Engineer: The starting design is an 86-residue minibinder against a ChrR-like cupin domain-containing protein from Pseudomonadota.

Target: MLKASIFLSALFLAAQAASAAEVGSNVAPLSFGKDQTIVDIGKAVWGPLKVEGLPEGGEIAVLRGDLSKGDAEVLLRFPPGYVVPNHSHTSDEVYLWLSGAFTLVAHDGTRTAFNGPAYISFPGNAPPHGLECGASAPCVLYLKYSRPFDIQYFPEPPPKR

Starting design: NEEVRRVIREIEDLLRQLRPIMERDKYEKLEKIFEKYKREFEEIIASSSSGSSETRDKLEEVLKKFENLALYIELWLKYLEEEMRQ

Folding the sequences together gives this model.
């Protein structure tokens, strides 16, 4: 009776009050506890992206983990016109393309252009693909990489007929 | 691992067909990828317990690598054969 009366009579006030059992639960606003990683993307620490076979000028900011050990989350920043050549990975990759137009080049040479943000998931050992940042603005993307970083370059795909 | 050996033989045949019609430097890059994947397969067999889930996962992974390479070679073979007919 009393708890039901509080729910009904304090609807506007109860939106601000959480019981101790509800704070940090799946039914209440997220509570940030200990051992969390919280990053202001505007203050990310950028360094050069140094990967053999990639063009110069790419940048990386580590959010969590270490790409060389797997289970890592990073931001990548590509200058306008940056090209990631045709390649594959052993790892599953999850991209969230945050800004900049880009083109995805499939294994058969099919080109798909994107102008806005995109979610991209590549299973590990998928057919090779390429990525091209558009010429007019830098590209920024999130990447989650599940296994130790590796890359296998392939020749460019045959021209599309 | 019998499935892996079957795809290896398929790639050997595809590369034999591709060799006379592809530019040498590009053909050699594909050949290098194939040799790398064969070394990975042999390492899995030499270092792993037969029938373990870890060995099965590694074999499935290298099988996907071989299948992707076969698909890629078939795309090029088809393209180059059509170019020669035009």
């Amino acid at each position: 009776m009393l708890k039901a009366s509080i729910f009904l009579s304090a609807l506007f006030l109860a939106a601000q009050a959480a019981s101790a059992a509800e704070v940090g639960s799946n039914v209440a606003p997220l509570s940030f506890g200990k051992d969390q990683t919280i990053v202001d993307i505007g203050k990310a620490v950028w360094g050069p992206l140094k990967v053999e076979g990639l063009p110069e000028g790419g940048e990386i900011a580590v959010l969590r983990g270490d790409l060389s050990k797997g289970d890592a989350e990073v931001l990548l920043r590509f200058p306008p016109g940056y090209v990631v050549p045709n390649h594959s990975h052993t790892s599953d990759e999850v991209y969230l393309w945050l800004s900049g137009a880009f083109t995805l080049v499939a294994h058969d040479g099919t080109r798909t252009a994107f102008n806005g943000p995109a979610y991209i998931s590549f299973p590990g050992n998928a057919p090779p693909h390429g990525l091209e940042c558009g010429a007019s603005a830098p590209c920024v993307l999130y990447l989650k990489y599940s296994r130790p970083f590796d890359i296998q370059y392939f020749p460019e795909p045959p021209p599309k007929r | 691992n019998e499935e892996v050996r079957r795809v290896i033989r398929e790639i050997e045949d595809l590369l034999r067909q591709l060799r006379p019609i592809m530019e040498r430097d590009k053909y050699e890059k594909l050949e290098k990828i194939f040799e790398k994947y064969k070394r990975e397969f042999e390492e899995i067999i030499a270092s792993s317990s037969s029938g373990s889930s870890e060995t099965r996962d590694k074999l499935e992974e290298v099988l996907k690598k071989f299948e992707n390479l076969a698909l890629y070679i078939e795309l090029w073979l088809k393209y180059l054969e059509e170019e020669m007919r035009q």

How does it sit?

Analyst: Helices 2 and 3 lie against the target's loops. On helix 2, Lys26, Lys29 and Leu30 meet the target's Pro155, while Ile33 and Lys36 reach its Gln152. Helix 3 runs from Glu61, paired with the target's Arg147, past its Asn125 and His107, then lays Tyr72, Trp76 and Tyr79 along its proline-rich tail. These structures and all the binding effects are computed, not measured, so they may be mistaken.

Engineer: If a variant with Lys65→Met and Tyr79→Met were made, would it lose grip on the target?

Analyst: Yes, its predicted grip would loosen, so the start remains the baseline. Met65 only grazes the target's Asn125, where lysine rested, and Met79 keeps the target's Pro158 but loses Pro159. Aromatic rings stack well against prolines, so losing the ring may matter, though either replacement could be responsible.

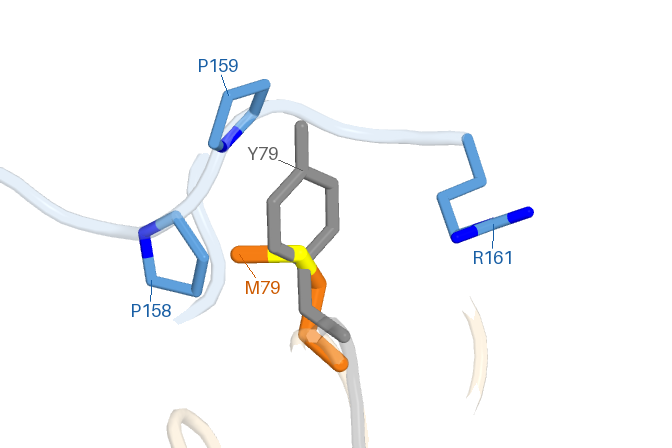
Tyr79→Met beside Pro158, Pro159 and Arg161, with the old side chain gray, the new one orange and the target's residues blue. Each close-up shows one of several predicted models, with close polar atoms joined by dashes; some don't hold up in repeat predictions, and the text doesn't count them.

Engineer: Briefly: Leu71→Gln with Glu82→Lys, and binding?

Analyst: Little predicted effect, and the baseline stays. Gln71 only brushes the target's His107, which leucine lay against. Lys82 trades a salt bridge with the target's Arg161 for a nearby like charge, suggesting that this bridge is dispensable.

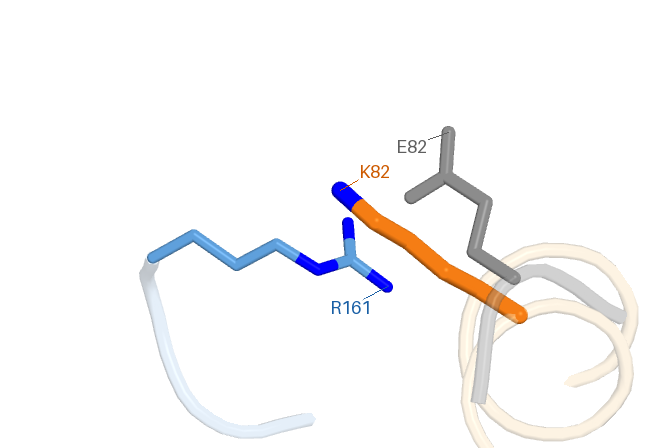
Glu82→Lys beside the target's Arg161.

Engineer: Are Ile33→His and Tyr72→Trp tolerated without loss of affinity?

Analyst: No, predicted affinity falls sharply. Ile33 lay against the target's Gln152 and Phe154, and Tyr72 among its Pro128, Phe154, Pro155 and Pro157. The variant has no reliable modelled placement, so crowding by tryptophan or a poor fit for polar histidine are only guesses.

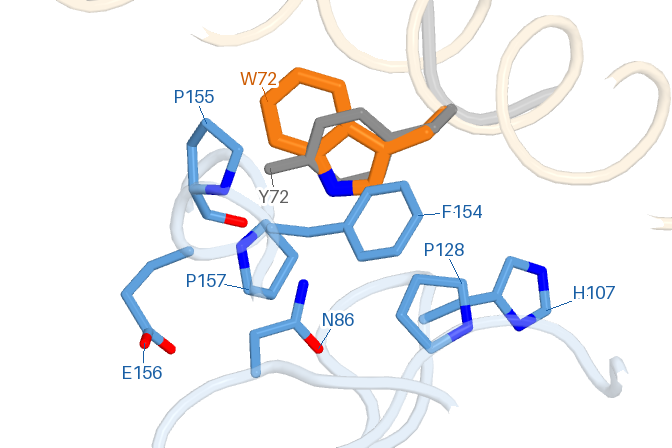
Tyr72→Trp amid target residues including Pro128, Phe154, Pro155 and Pro157.

Engineer: Would Lys26→Val, Lys29→Gln and Asp57→Arg make binding worse or better?

Analyst: Better, as predicted, and this becomes the baseline. Val26 and Gln29 touch the target's Pro155 as the lysines did, while position 57 has no lasting contact before or after. Binder Leu71 gains the target's Pro127, and Glu61 loses its Asn125. Uncharged neighbors may suit the nonpolar proline better, but no replacement can be singled out.

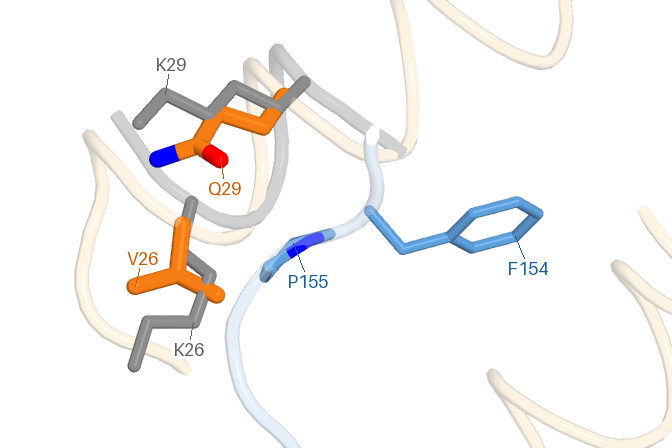
Lys29→Gln and Lys26→Val near the target's Phe154 and Pro155.

Engineer: Do Leu30→Tyr, Lys36→Arg and Leu75→Glu reduce the binder's hold?

Analyst: Yes, the predicted hold is greatly reduced. Tyr30 still meets the target's Pro155, and Arg36 still hydrogen-bonds to its Gln152. Glu75 keeps the target's His107 but loses Asp108, and binder Tyr72 drops a hydrogen bond to the target's Glu156 backbone. Placing an acid near Asp108 is a plausible culprit.

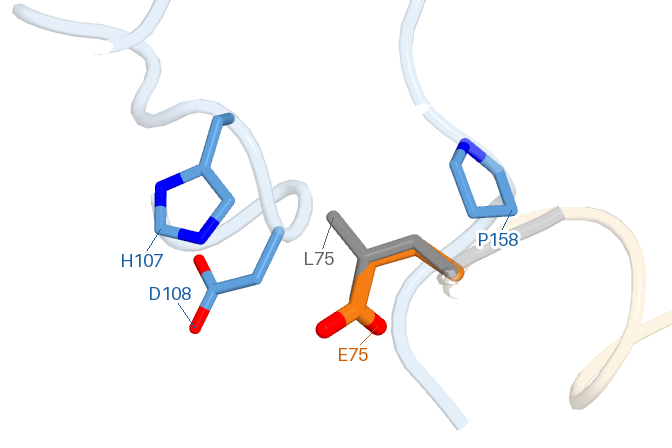
Leu75→Glu near the target's His107, Asp108 and Pro158.

Engineer: With Lys36→Arg and Tyr37→Asp, would the binder lose grip?

Analyst: Yes, its grip is expected to loosen. Arg36 keeps the hydrogen bond to the target's Gln152 and also leans against it. Tyr37 rests on that glutamine in the baseline, but short Asp37 does not. The lost ring may be the cost, although arginine appears in both this loss and the previous one.

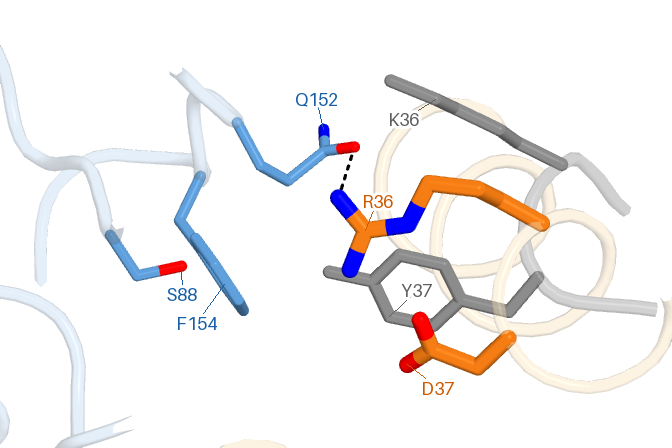
Lys36→Arg and Tyr37→Asp near the target's Ser88, Gln152 and Phe154.

Engineer: What do Gln29→Thr and Leu71→Glu do to binding?

Analyst: They are predicted to impair it. Thr29 still touches the target's Pro155. Glu71 exchanges leucine's contact with the target's Pro127 for a hydrogen bond to His107, and binder Tyr72 loses a baseline hydrogen bond to the target's Asn86. A new bond may not repay the cost of drawing a charged group out of water.

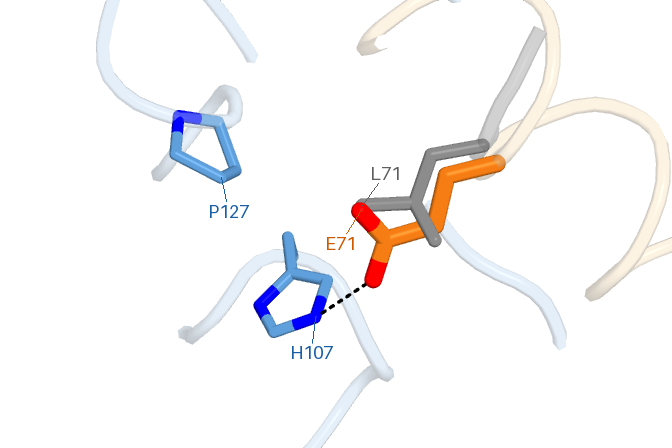
Leu71→Glu beside the target's His107 and Pro127.

Engineer: Is Asn68→Tyr tolerated?

Analyst: No, predicted affinity is lost. Asparagine's small amide hydrogen-bonds to the backbone of the target's Asn125 and Ala126. Tyrosine covers the same loop without those bonds, and binder Leu71 loses the target's Pro127. This lone replacement suggests that a large ring is a poor substitute here.

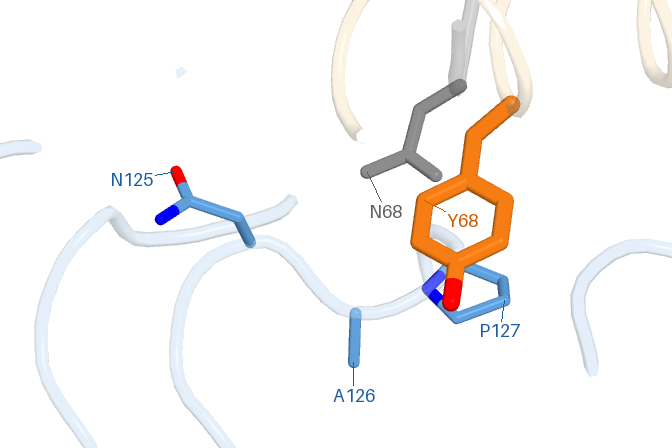
Asn68→Tyr against the target's Asn125, Ala126 and Pro127.

Engineer: Hypothetically, would Glu61→Asp make the binder worse or better?

Analyst: Better, by prediction, and it joins the baseline. Aspartate keeps the salt bridge with the target's Arg147 and restores a hydrogen bond to its Asn125, although binder Leu71 slips off the target's Pro127. The shorter acid probably sits where it can serve both partners.

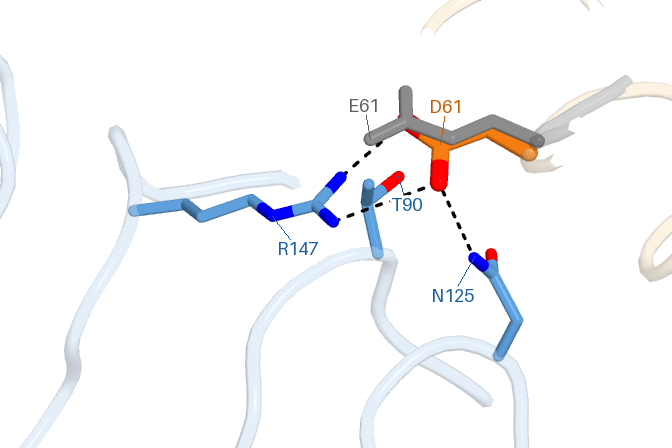
Glu61→Asp near the target's Thr90, Asn125 and Arg147.

Engineer: Do Gln29→Phe, Arg57→Gln and Leu75→His weaken the hold?

Analyst: Yes, the modelled hold weakens. Phe29 spreads from the target's Pro155 onto Tyr153 and Phe154, and Gln57 removes a positive charge now lying near the target's Arg147. Both look helpful, but His75 keeps only the target's Asp108, losing His107. Position 75 may prefer a nonpolar side chain.

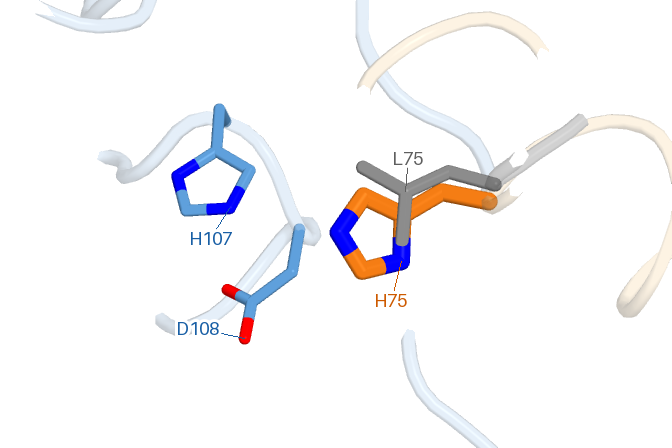
Leu75→His beside the target's His107 and Asp108.

Engineer: Would a variant with Arg19→Glu, Pro20→Lys and Leu75→Ile lose grip?

Analyst: No, its predicted grip stays about the same, and it is not adopted. Positions 19 and 20 make no persistent target contact either way. Ile75 keeps the target's His107 and Asp108 and adds Pro158, consistent with this spot suiting a branched hydrocarbon.

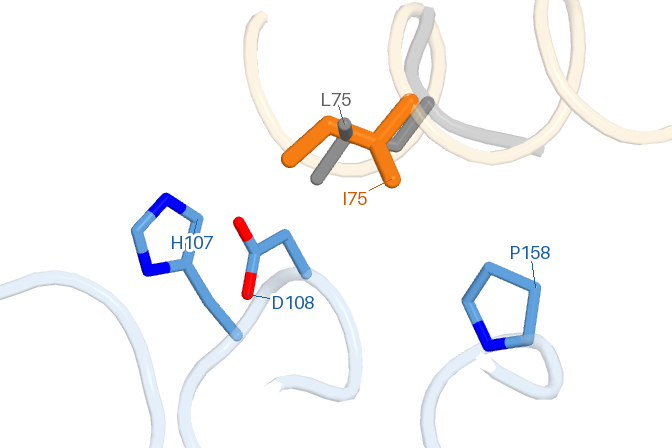
Leu75→Ile near the target's His107, Asp108 and Pro158.

Engineer: Briefly: Tyr37→Arg, Glu82→Met and Glu83→Ile, and binding?

Analyst: The prediction is impaired binding. Arg37 still lies against the target's Gln152. Met82 makes closer contact with the target's Arg161, but Ile83 gives up the salt bridge Glu83 makes with it in this baseline. Binder Asn68 also loses its bond to the target's Ala126 backbone. Removing both acids near Arg161 may contribute.

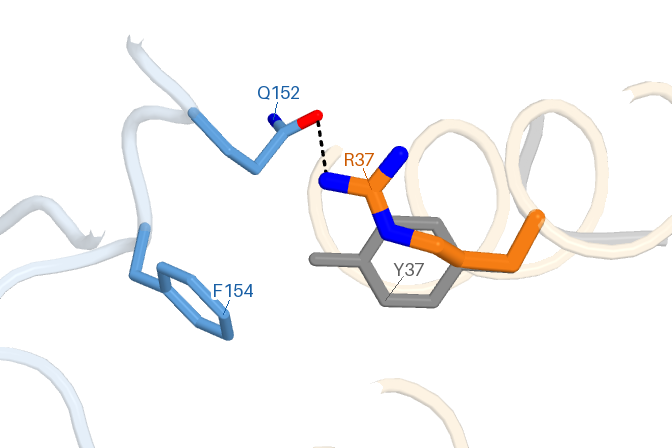
Tyr37→Arg near the target's Gln152 and Phe154.

Engineer: Are Asn68→Ile, Tyr72→Met and Gln86→Asp tolerated together?

Analyst: Yes, with predicted affinity about unchanged, so the baseline stands. Ile68 trades backbone hydrogen bonds for contact with the target's Asn125, Pro128 and Phe154. Met72 sheds tyrosine's hydrogen bonds but touches the target's His107, Pro128 and Phe154. Binder Asp86 adds a salt bridge to the target's Arg161. Gains and losses may cancel.

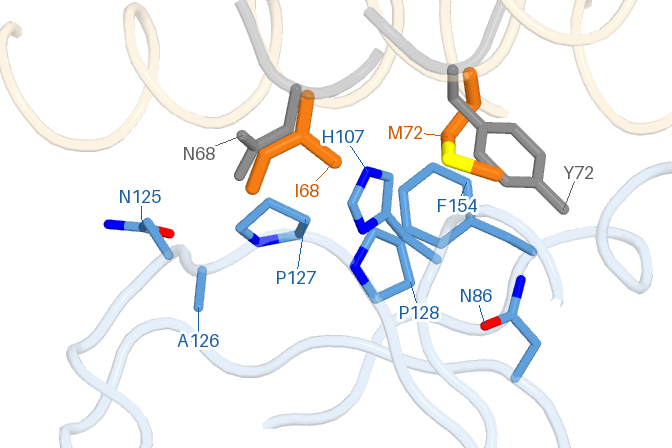
Tyr72→Met and Asn68→Ile among target residues including Asn125, Pro128 and Phe154.

Engineer: Would Leu71→Phe with Tyr79→Phe bind worse or better?

Analyst: Neither, by prediction, and they are not kept. Phe71 settles against the target's His107 and Pro127, where leucine only skimmed the proline. Phe79 retains tyrosine's contacts with the target's Pro158, Pro159 and Arg161, suggesting that the hydroxyl adds little.

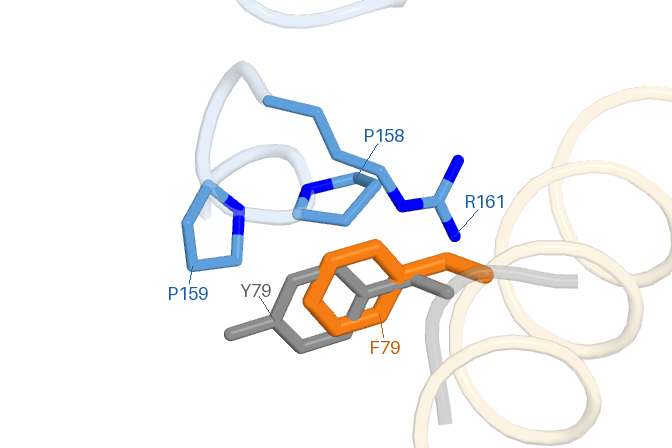
Tyr79→Phe along the target's Pro158, Pro159 and Arg161.

Engineer: Do Gln29→Thr and Glu82→Leu reduce the hold?

Analyst: Yes, the computed hold is reduced. Thr29 stays on the target's Pro155, and Leu82 rests against its Arg161, which glutamate only grazed. Elsewhere, binder Tyr72 loses the target's Asn86 and Pro128. Both Thr29 variants lose that Asn86 bond and fare worse, which casts suspicion on threonine without isolating it.

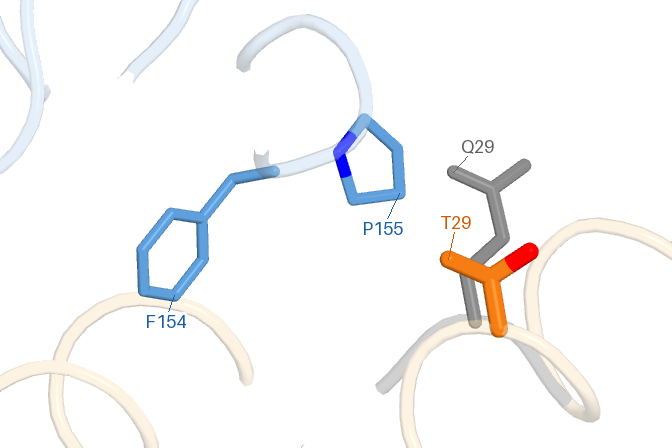
Gln29→Thr near the target's Phe154 and Pro155.

Engineer: If Met22→Asp and Tyr72→Met were made, would the grip loosen?

Analyst: No, it is predicted to tighten, making this the baseline. Loop position 22 stays clear of the target. Met72 gives up tyrosine's hydrogen bonds and the target's Pro157, keeping Pro128 and Phe154. Meanwhile binder Asn68 shifts from the target's Pro127 to Pro128, Leu69 reaches its Phe154, and Trp76 bonds to its Glu156 backbone. Flexible methionine may let its neighbors settle, though Asp22 could contribute.

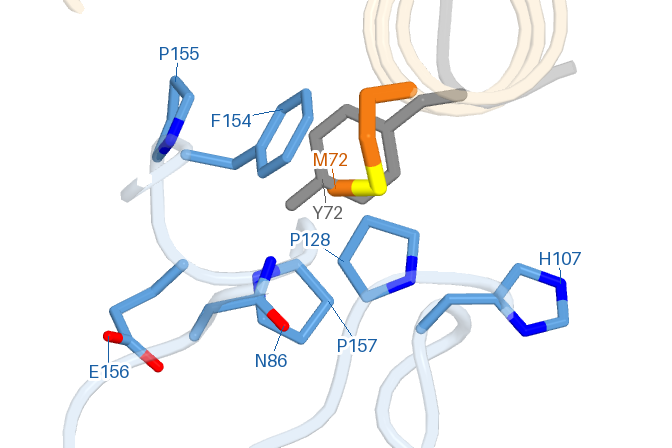
Tyr72→Met amid target residues including Pro128, Phe154 and Pro157.

Engineer: And the effect of Ile11→Val, Ser50→Pro and Leu69→Val on binding?

Analyst: Essentially none is predicted, so the baseline is unchanged. Positions 11 and 50 have no sustained target contact. Shorter Val69 hardly reaches the target's Phe154, but binder Asn68 picks up that contact, perhaps compensating.

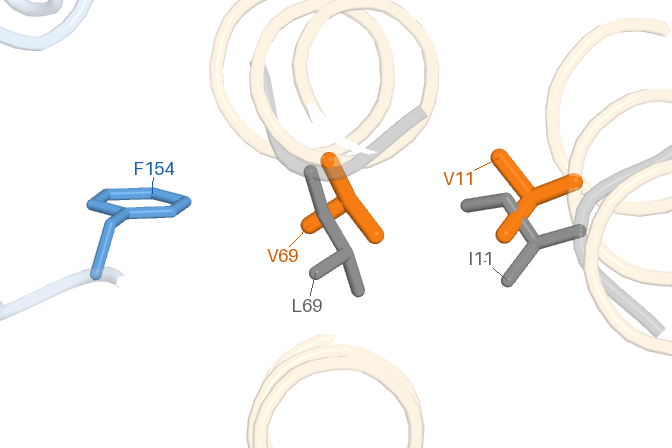
Leu69→Val and Ile11→Val, with the target's Phe154.

Engineer: Are Tyr37→Gln, Lys64→Arg and Trp76→Arg tolerated without loss of affinity?

Analyst: No, the predicted loss is large. Gln37 leaves the target's Gln152, while Arg64 stays against its Asn125. Tryptophan lay across the target's Pro157 and Pro158 and bonded to its Glu156 backbone, whereas Arg76 only brushes Pro158. Binder Leu75 loses that proline too. The missing indole is the likeliest cause, though Gln37 may share the blame.

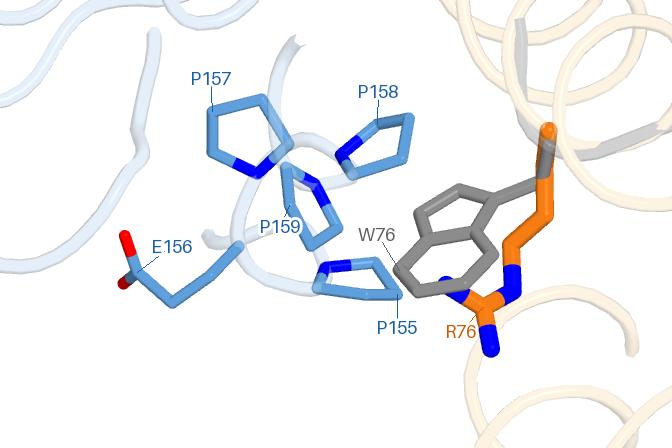
Trp76→Arg along the target's Pro155 to Pro159.

Engineer: Which design is best overall?

Analyst: The baseline carrying Met22→Asp, Lys26→Val, Lys29→Gln, Asp57→Arg, Glu61→Asp and Tyr72→Met. It is predicted to bind far better than the start, with a confidently modelled interface.

Final design: NEEVRRVIREIEDLLRQLRPIDERDVYEQLEKIFEKYKREFEEIIASSSSGSSETRRKLEDVLKKFENLALMIELWLKYLEEEMRQ

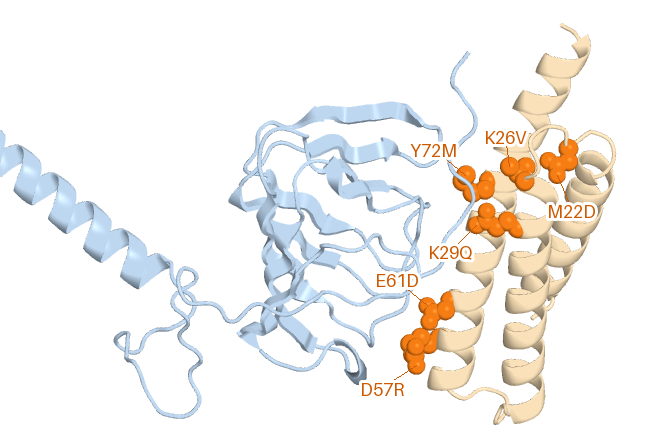
The final complex, with the target pale blue, the binder pale orange and side chains that differ from the start as orange spheres.

Engineer: What does this target want from a binder?

Analyst: The predictions favor nonpolar cover for its prolines and Phe154. On helix 3, that means tryptophan at 76, an aromatic ring at 79, leucine or isoleucine at 75, and methionine at 72. They also favor well-placed polar groups: Asp61 serving the target's Arg147 and Asn125, and Asn68 bonding to the neighboring backbone. On helix 2, they favor Val26, Gln29 and Leu30 around the target's Pro155, with Ile33, Lys36 and Tyr37 at its Gln152. Binder position 71 is more permissive.

They disfavor a bulky ring at binder position 68. Less certainly, because these replacements came with others, they disfavor tryptophan at 72, glutamate or histidine at 75, threonine at 29, and losing the rings at 37, 76 or 79. Extra contacts alone are no guarantee of better predicted binding.